Antibody side chains at the surface of a MoaD/ThiS family protein

A lysine on a helix of the target, a bacterial MoaD/ThiS family protein, met both chains of the starting antibody Fv. The heavy chain (HC) gave it a salt bridge and a hydrogen bond, and the light chain (LC) laid a tyrosine against it. Binding was never measured, and every structure and outcome here is a computed prediction.

Target: MKITIEFTGITKSITQAGAIEFNVPQHFTYRDLVKMLAVKYPSMLGLIIDPDGETFMSSNMFVINGNLEFPAMILDQSPADGEFISLMSVITGG

Starting Fv: VH: EVQLVESGGGLVQPGRSLRLSCTASGFTLSDYSMDWVRQAPGKGLEWVAEIIFFPGVIHTEYAESVKGRFTISRDDSKSIVYLQMNSLRTEDTALYYCTRIEINLTKGNLTKYMDVWGKGTTVTVSS VL: DIQMTQSPSSVSASVGDRVTITCRASQSINSFLNWYQQKPGKAPKLLIYKASTLQSGVPSRFSGSGSGTDFTLTISSLQPEDFASYFCQQYYSYPYTFGGGTKVEME

Structure prediction before any mutation:
Amino acid sequence: MKITIEFTGITKSITQAGAIEFNVPQHFTYRDLVKMLAVKYPSMLGLIIDPDGETFMSSNMFVINGNLEFPAMILDQSPADGEFISLMSVITGG
Amino acid sequence: EVQLVESGGGLVQPGRSLRLSCTASGFTLSDYSMDWVRQAPGKGLEWVAEIIFFPGVIHTEYAESVKGRFTISRDDSKSIVYLQMNSLRTEDTALYYCTRIEINLTKGNLTKYMDVWGKGTTVTVSS
Amino acid sequence: DIQMTQSPSSVSASVGDRVTITCRASQSINSFLNWYQQKPGKAPKLLIYKASTLQSGVPSRFSGSGSGTDFTLTISSLQPEDFASYFCQQYYSYPYTFGGGTKVEME
């Protein structure tokens, strides 16, 4: 299945990327997505992705079909084919 | 034994194309990320491209100097990594190494390094 | 792009000398830095990964330290086989970048 990841705000700044398409297996989970992003963008570790590489830090959310989702609550779920996922950080200041 | 052997280098004129091959043996290619790194004569090392492995997912990254001109790809059934080099320039002249990337992500510890290198294949771009 | 500034560009040393090579990143890269050794006419070889961890088979006279922007490779007692070029490499963000190299040569 195809998914699109959009980097916004600080996530765009540290990845130097806007939106990227991935072809992933049907059983690919949001937990797999976090791990894949940690491997692809090591700069996200400790800022956007928890230092253990297992989840986004609690200040970050997915925006899926215009809805805010807390990654920790959906980690074992799979995205839908064609899903557009925006990474949003609520980290203020700094 | 784990081994990488590059081939396909040679002398070409600017603007022409060349395809490098990297034959892998002693390991399952589809389990690893693979990179091309080049070294111009008498100069340091420059990262060129990576084909990233994650289970069921393949993605590519390129150095800015080659983006749009070079394409990294792989054929897992043949255990070969390719570098298609189009619109070659004189500054692309270098010894090209194929490298295997070891990645470990455990409990906040990310290691990512080139653990196996081939001997390289020479590309010379000149009029 | 993260610039890796390596110094010195060359050092002349004798067997038994302590050699120190530094690598500075243009921004913080945490500890996401590797060190490679390259002997003339040979491919590079990994020495140290994640700033301070020795690769298997690398002699204990090699050590790495640092985090953030400043990193050091130390050879505590130079041996004849250590005359080579040394490169740092960051993997914090694409594009991966190498330092310019340090050539360690016989005095």

Residues are numbered sequentially along each chain, not by an antibody convention. Antibody residues are marked HC or LC, and unmarked ones, such as that lysine, K40, belong to the target.

(1) The swap HC L105G removed a CDR-H3 side chain that grazed K35, A38, V39, L45 and G53. The modelled interface deteriorated sharply, and the antibody could not be placed reliably. Glycine probably gave up useful hydrophobic bulk and loosened the loop.

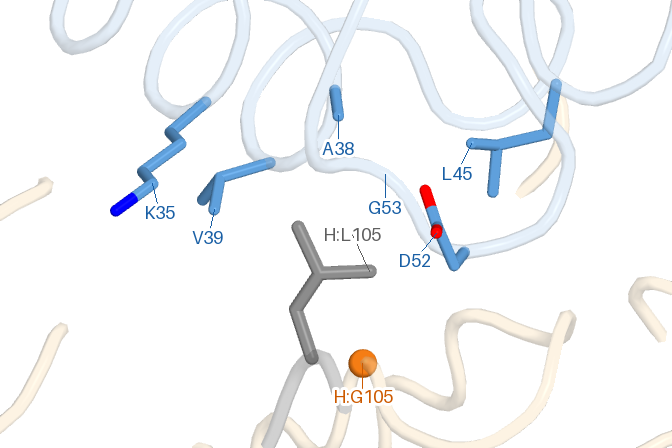
HC L105G, with the old side chain in gray, the new residue in orange and target K35, A38, V39 and L45 in blue. Throughout, dashed lines are the polar contacts of just the one model drawn; only those that persist from model to model count as bonds in the text.

(2) In CDR-H2, HC V57F enlarged a valine that rested against V24, F28 and M36. The modelled interface deteriorated. No dependable binding arrangement emerged, perhaps because the ring was too large for this hydrophobic patch.

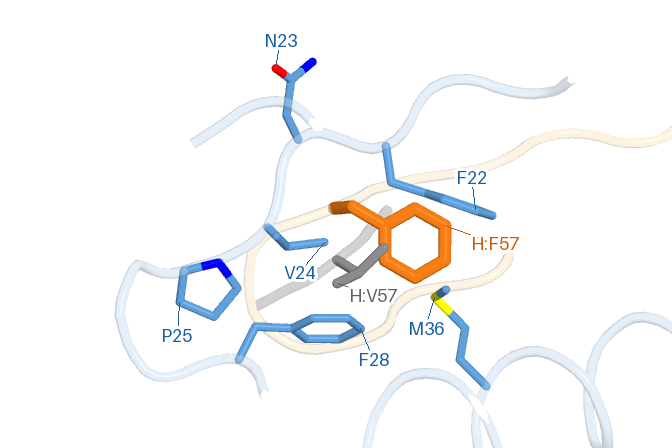
HC V57F beside target F22, V24, F28 and M36.

(3) HC F54R put arginine in place of a CDR-H2 ring lying against F28, D32, K35 and M36. A large deterioration of the modelled interface followed, leaving the antibody's position uncertain. A charged group presumably suited F28 and M36 less well than a nonpolar ring.

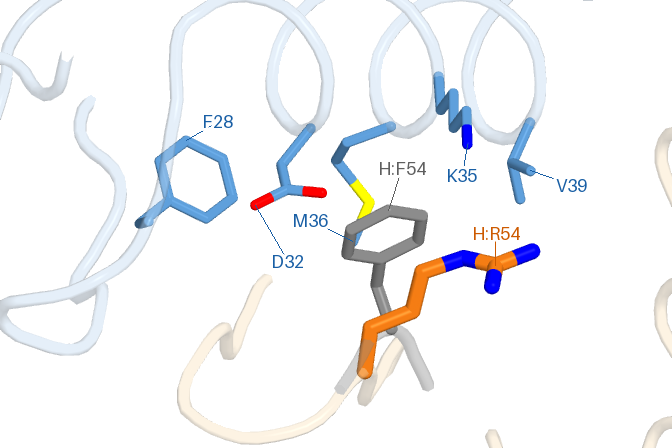
HC F54R with target F28, D32, K35 and M36.

(4) LC S93Q lengthened a CDR-L3 serine that only brushed S43. The modelled interface improved, making this the best design so far. Glutamine hydrogen-bonded to the backbone of I14, which serine was probably too short to reach, and HC E61 settled against K40.

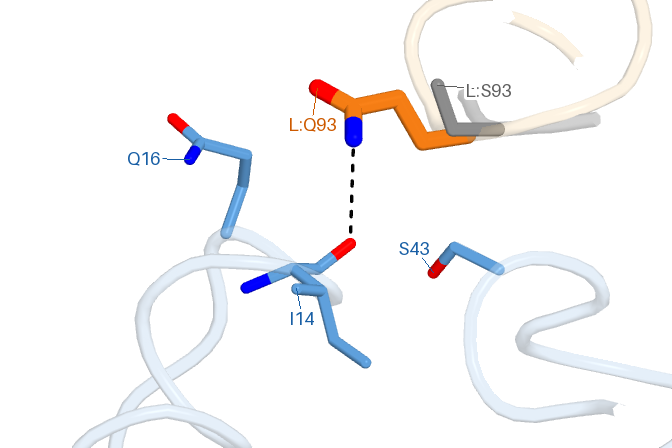
LC S93Q near target I14, Q16 and S43.

(5) LC Q93A trimmed that glutamine, the partner of the I14 backbone, to alanine. The modelled interface deteriorated, so glutamine stayed. Alanine made no lasting contact, and HC H59 lost its packing against I20. As with serine, the side chain seemed too short to be useful.

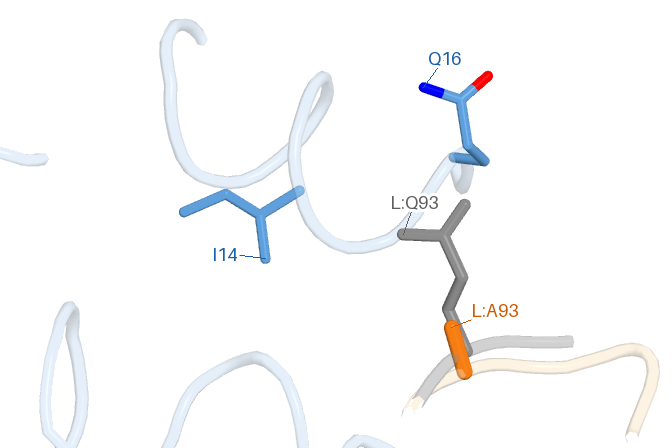
LC Q93A near target I14 and Q16.

(6) HC F54D exchanged the ring against F28, D32, K35 and M36 for a short acid. Relative to the best design so far, the modelled interface deteriorated. Aspartate merely grazed M36, HC V57 parted from F28, and the hydrogen bond to I14 disappeared. Neither charge appeared able to replace the ring's hydrophobic surface.

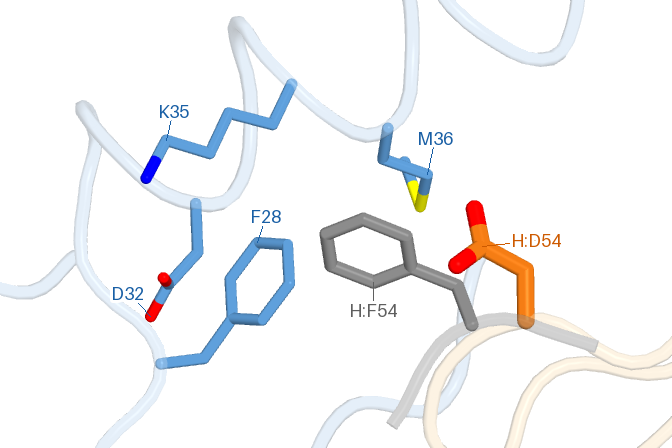
HC F54D with target F28, D32, K35 and M36.

(7) HC G56M added a side chain to a CDR-H2 glycine that skimmed N23, V24 and P25. The modelled interface was essentially unchanged, and the swap was not kept. Methionine lay against P25, F28 and D32, but HC F54 left F28, D32 and M36 and gained V39. The gains and losses apparently cancelled.

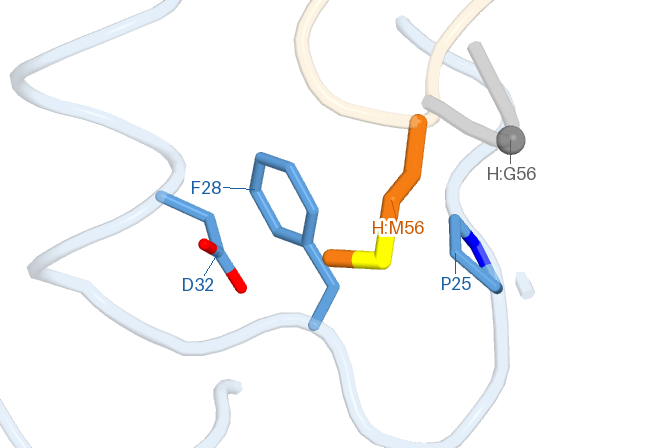
HC G56M beside target P25, F28 and D32.

(8) HC F54H set histidine where phenylalanine met F28, D32, K35 and M36. The modelled interface deteriorated greatly, with no trustworthy placement of the antibody. A smaller, polar ring was no substitute, suggesting that hydrophobicity was what all three replacements lacked.

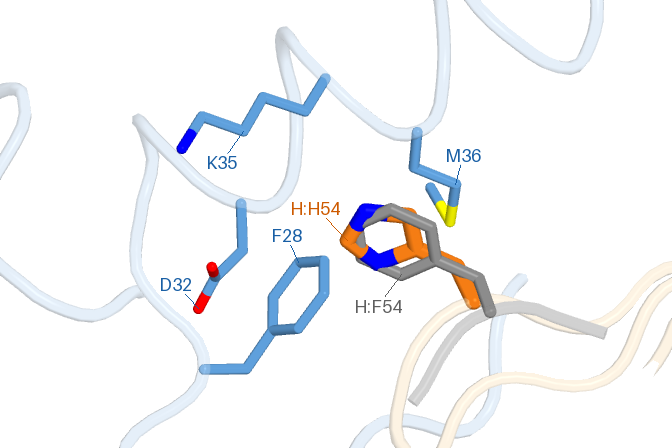
HC F54H with target F28, D32, K35 and M36.

(9) In CDR-H3, HC K112F replaced a lysine in light contact with V39. This design's modelled interface deteriorated. The ring found no consistent partner, and HC H59 no longer rested on I20. Lysine's charge or flexibility may have mattered more than its sparse contact implied.

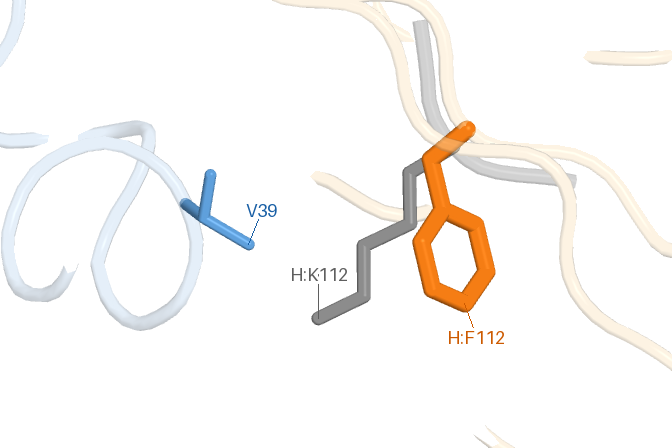
HC K112F near target V39.

(10) HC L105F enlarged the CDR-H3 leucine, which now brushed A38, L45 and G53. The modelled interface held level, and leucine was retained. The ring pressed against A38, L45, D52 and G53, while packing was lost between HC F54 and D32 and between HC E61 and K40. Taken with glycine, this suggested that bulk was needed but leucine supplied enough.

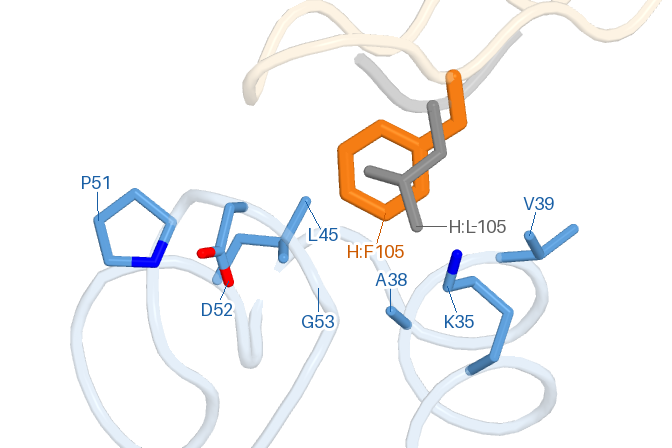
HC L105F among target A38, L45, D52 and G53.

(11) HC K112M replaced the lysine beside V39 with a flexible, uncharged chain. The modelled interface deteriorated. Methionine did lie against V39, but HC H59 again lost I20. Since both nonpolar replacements fell short, the amino group was probably lysine's useful feature.

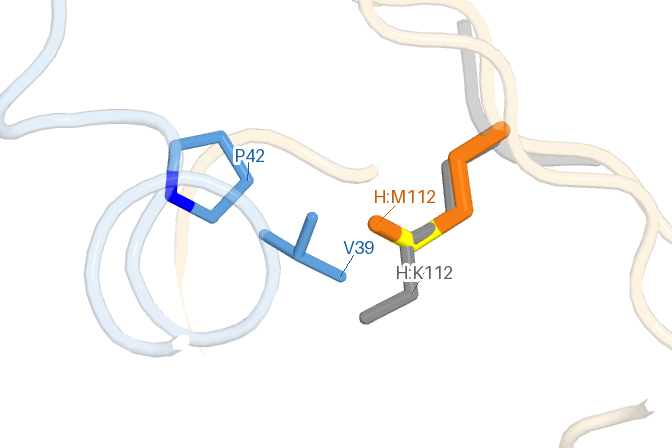
HC K112M near target V39 and P42.

(12) LC Y92I altered a CDR-L3 tyrosine that leaned on S43 and shared a backbone hydrogen bond with it. The result was a deterioration of the modelled interface. Isoleucine still touched S43, but that bond and the one to I14 vanished, along with the packing of HC I52 and HC E61 against K40. A beta-branched residue may have shifted the loop.

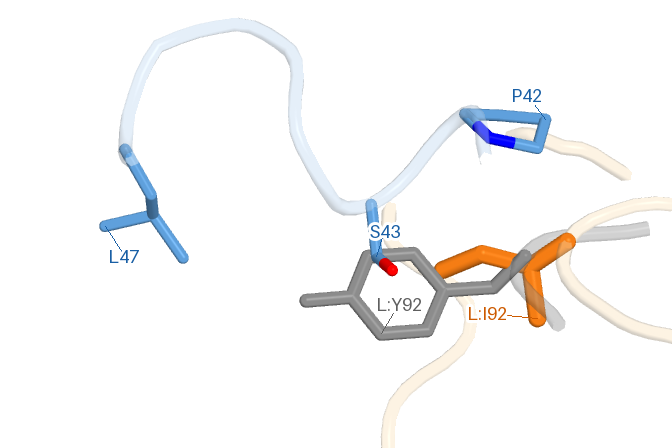
LC Y92I beside target P42, S43 and L47.

(13) In CDR-L1, LC F32W widened a ring that sat against P42. The modelled interface deteriorated severely, and no credible complex was predicted. Aromatic rings often pair well with proline, but tryptophan may not have had room.

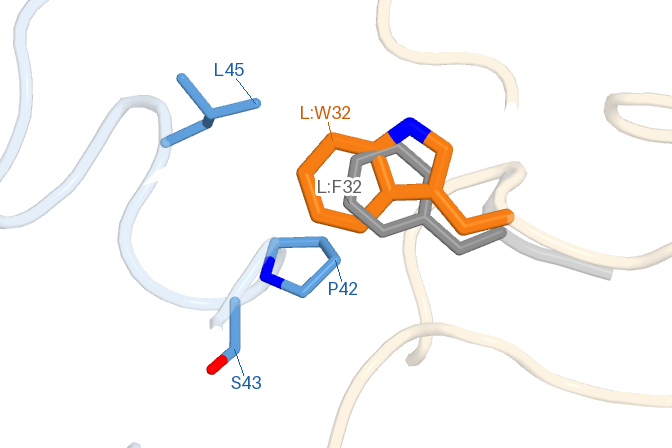
LC F32W with target P42, S43 and L45.

(14) HC P55K replaced a CDR-H2 proline that scarcely reached P25. The modelled interface improved, and the swap was carried forward with LC S93Q. Lysine lay against D32 and formed a salt bridge with it, the likely source of the gain. Nearby, HC V57 gained F22 and HC F54 traded F28 and D32 for V39, while LC Q93 lost its bond to I14.

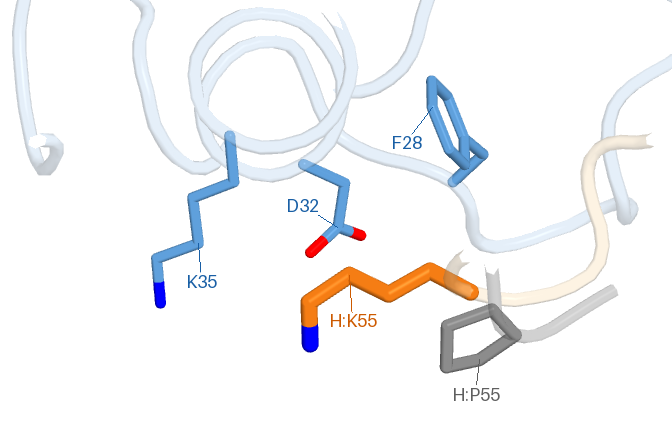
HC P55K beside target F28, D32 and K35.

(15) Also in CDR-H2, HC I52F put a ring in place of an isoleucine resting on K40. The modelled interface improved greatly, and this became the best design so far. Phenylalanine spanned M36, V39 and K40, and HC F54 regained F28. The broader side chain probably covered more of the helix's nonpolar face, including the hydrocarbon stem of K40.

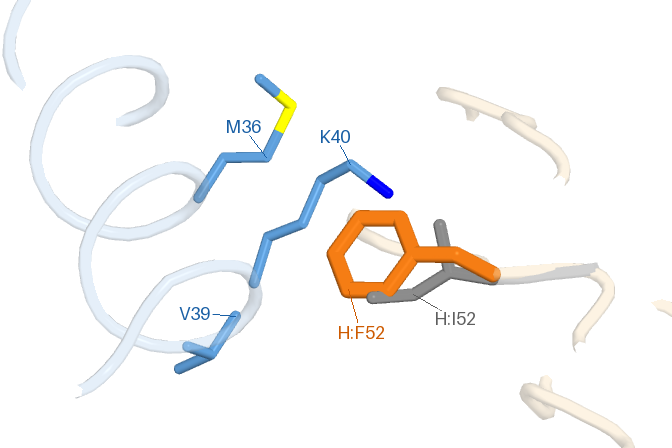
HC I52F with target M36, V39 and K40.

(16) LC Y91T shrank a CDR-L3 tyrosine at the edge of P42. Little change was seen in the quality of the modelled interface, and tyrosine remained. Threonine also only grazed P42. Contacts were gained and lost elsewhere, chiefly in CDR-H3, so the ring itself seemed to contribute little.

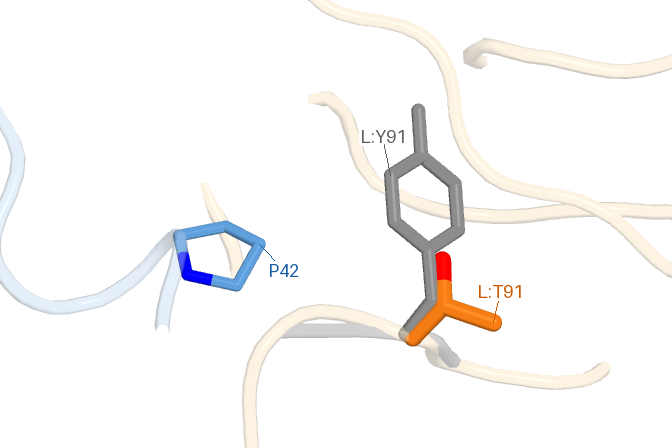
LC Y91T near target P42.

(17) HC G108I changed a CDR-H3 glycine whose backbone was now hydrogen-bonded to that of D52. The modelled interface neither improved nor deteriorated appreciably, and the swap was dropped. Isoleucine lost the bond and just skimmed P51, while HC L105 shifted from G53 to D52. That bond was apparently dispensable.

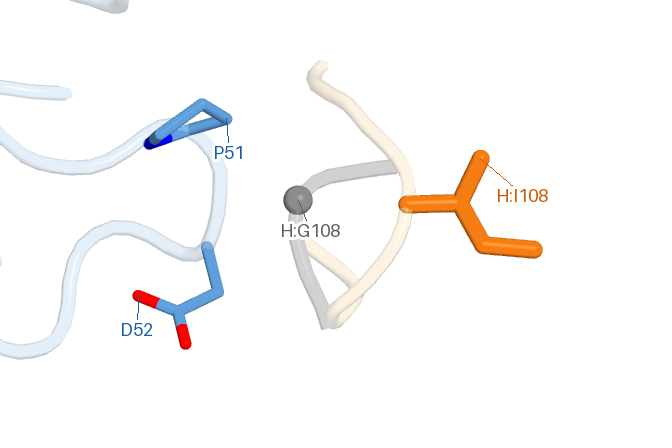
HC G108I near target P51 and D52.

The best design overall was design 15, which combined LC S93Q, HC P55K and HC I52F. Its modelled interface was greatly improved over the start and was predicted with confidence.

Final Fv: VH: EVQLVESGGGLVQPGRSLRLSCTASGFTLSDYSMDWVRQAPGKGLEWVAEIFFFKGVIHTEYAESVKGRFTISRDDSKSIVYLQMNSLRTEDTALYYCTRIEINLTKGNLTKYMDVWGKGTTVTVSS VL: DIQMTQSPSSVSASVGDRVTITCRASQSINSFLNWYQQKPGKAPKLLIYKASTLQSGVPSRFSGSGSGTDFTLTISSLQPEDFASYFCQQYYQYPYTFGGGTKVEME

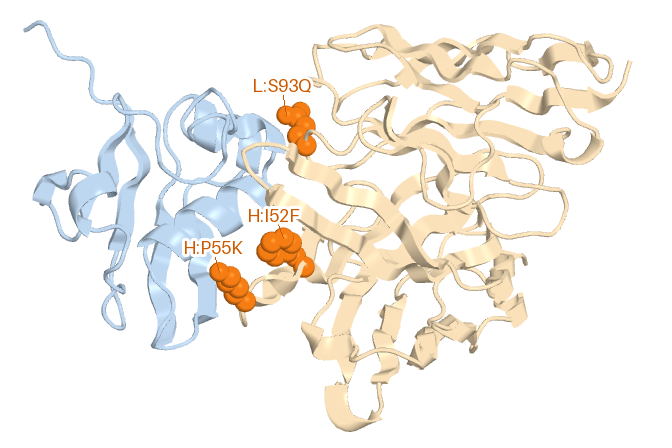
The final complex, with the target in pale blue, the antibody in pale orange and the changed side chains as orange spheres.

The predictions favored a binder that covered the nonpolar surface around F28, M36 and V39 with well-fitted hydrophobic groups: phenylalanines at HC 52 and HC 54, a compact valine at HC 57, and leucine or phenylalanine at HC 105. Complementary charges bordered this core, with HC K55 paired to D32, and HC E61 paired to K40 beside a hydrogen bond from HC H59. Around P42 and S43, the models preferred LC F32 and LC Y92. They also favored long polar side chains in HC K112, which finally bonded to the V39 backbone, and LC Q93, although its bond to I14 did not persist. The swaps predicted to be worth avoiding were polar or charged residues at HC 54, added bulk at HC 57 or LC 32, glycine at HC 105, nonpolar residues at HC 112, isoleucine at LC 92 and short side chains at LC 93.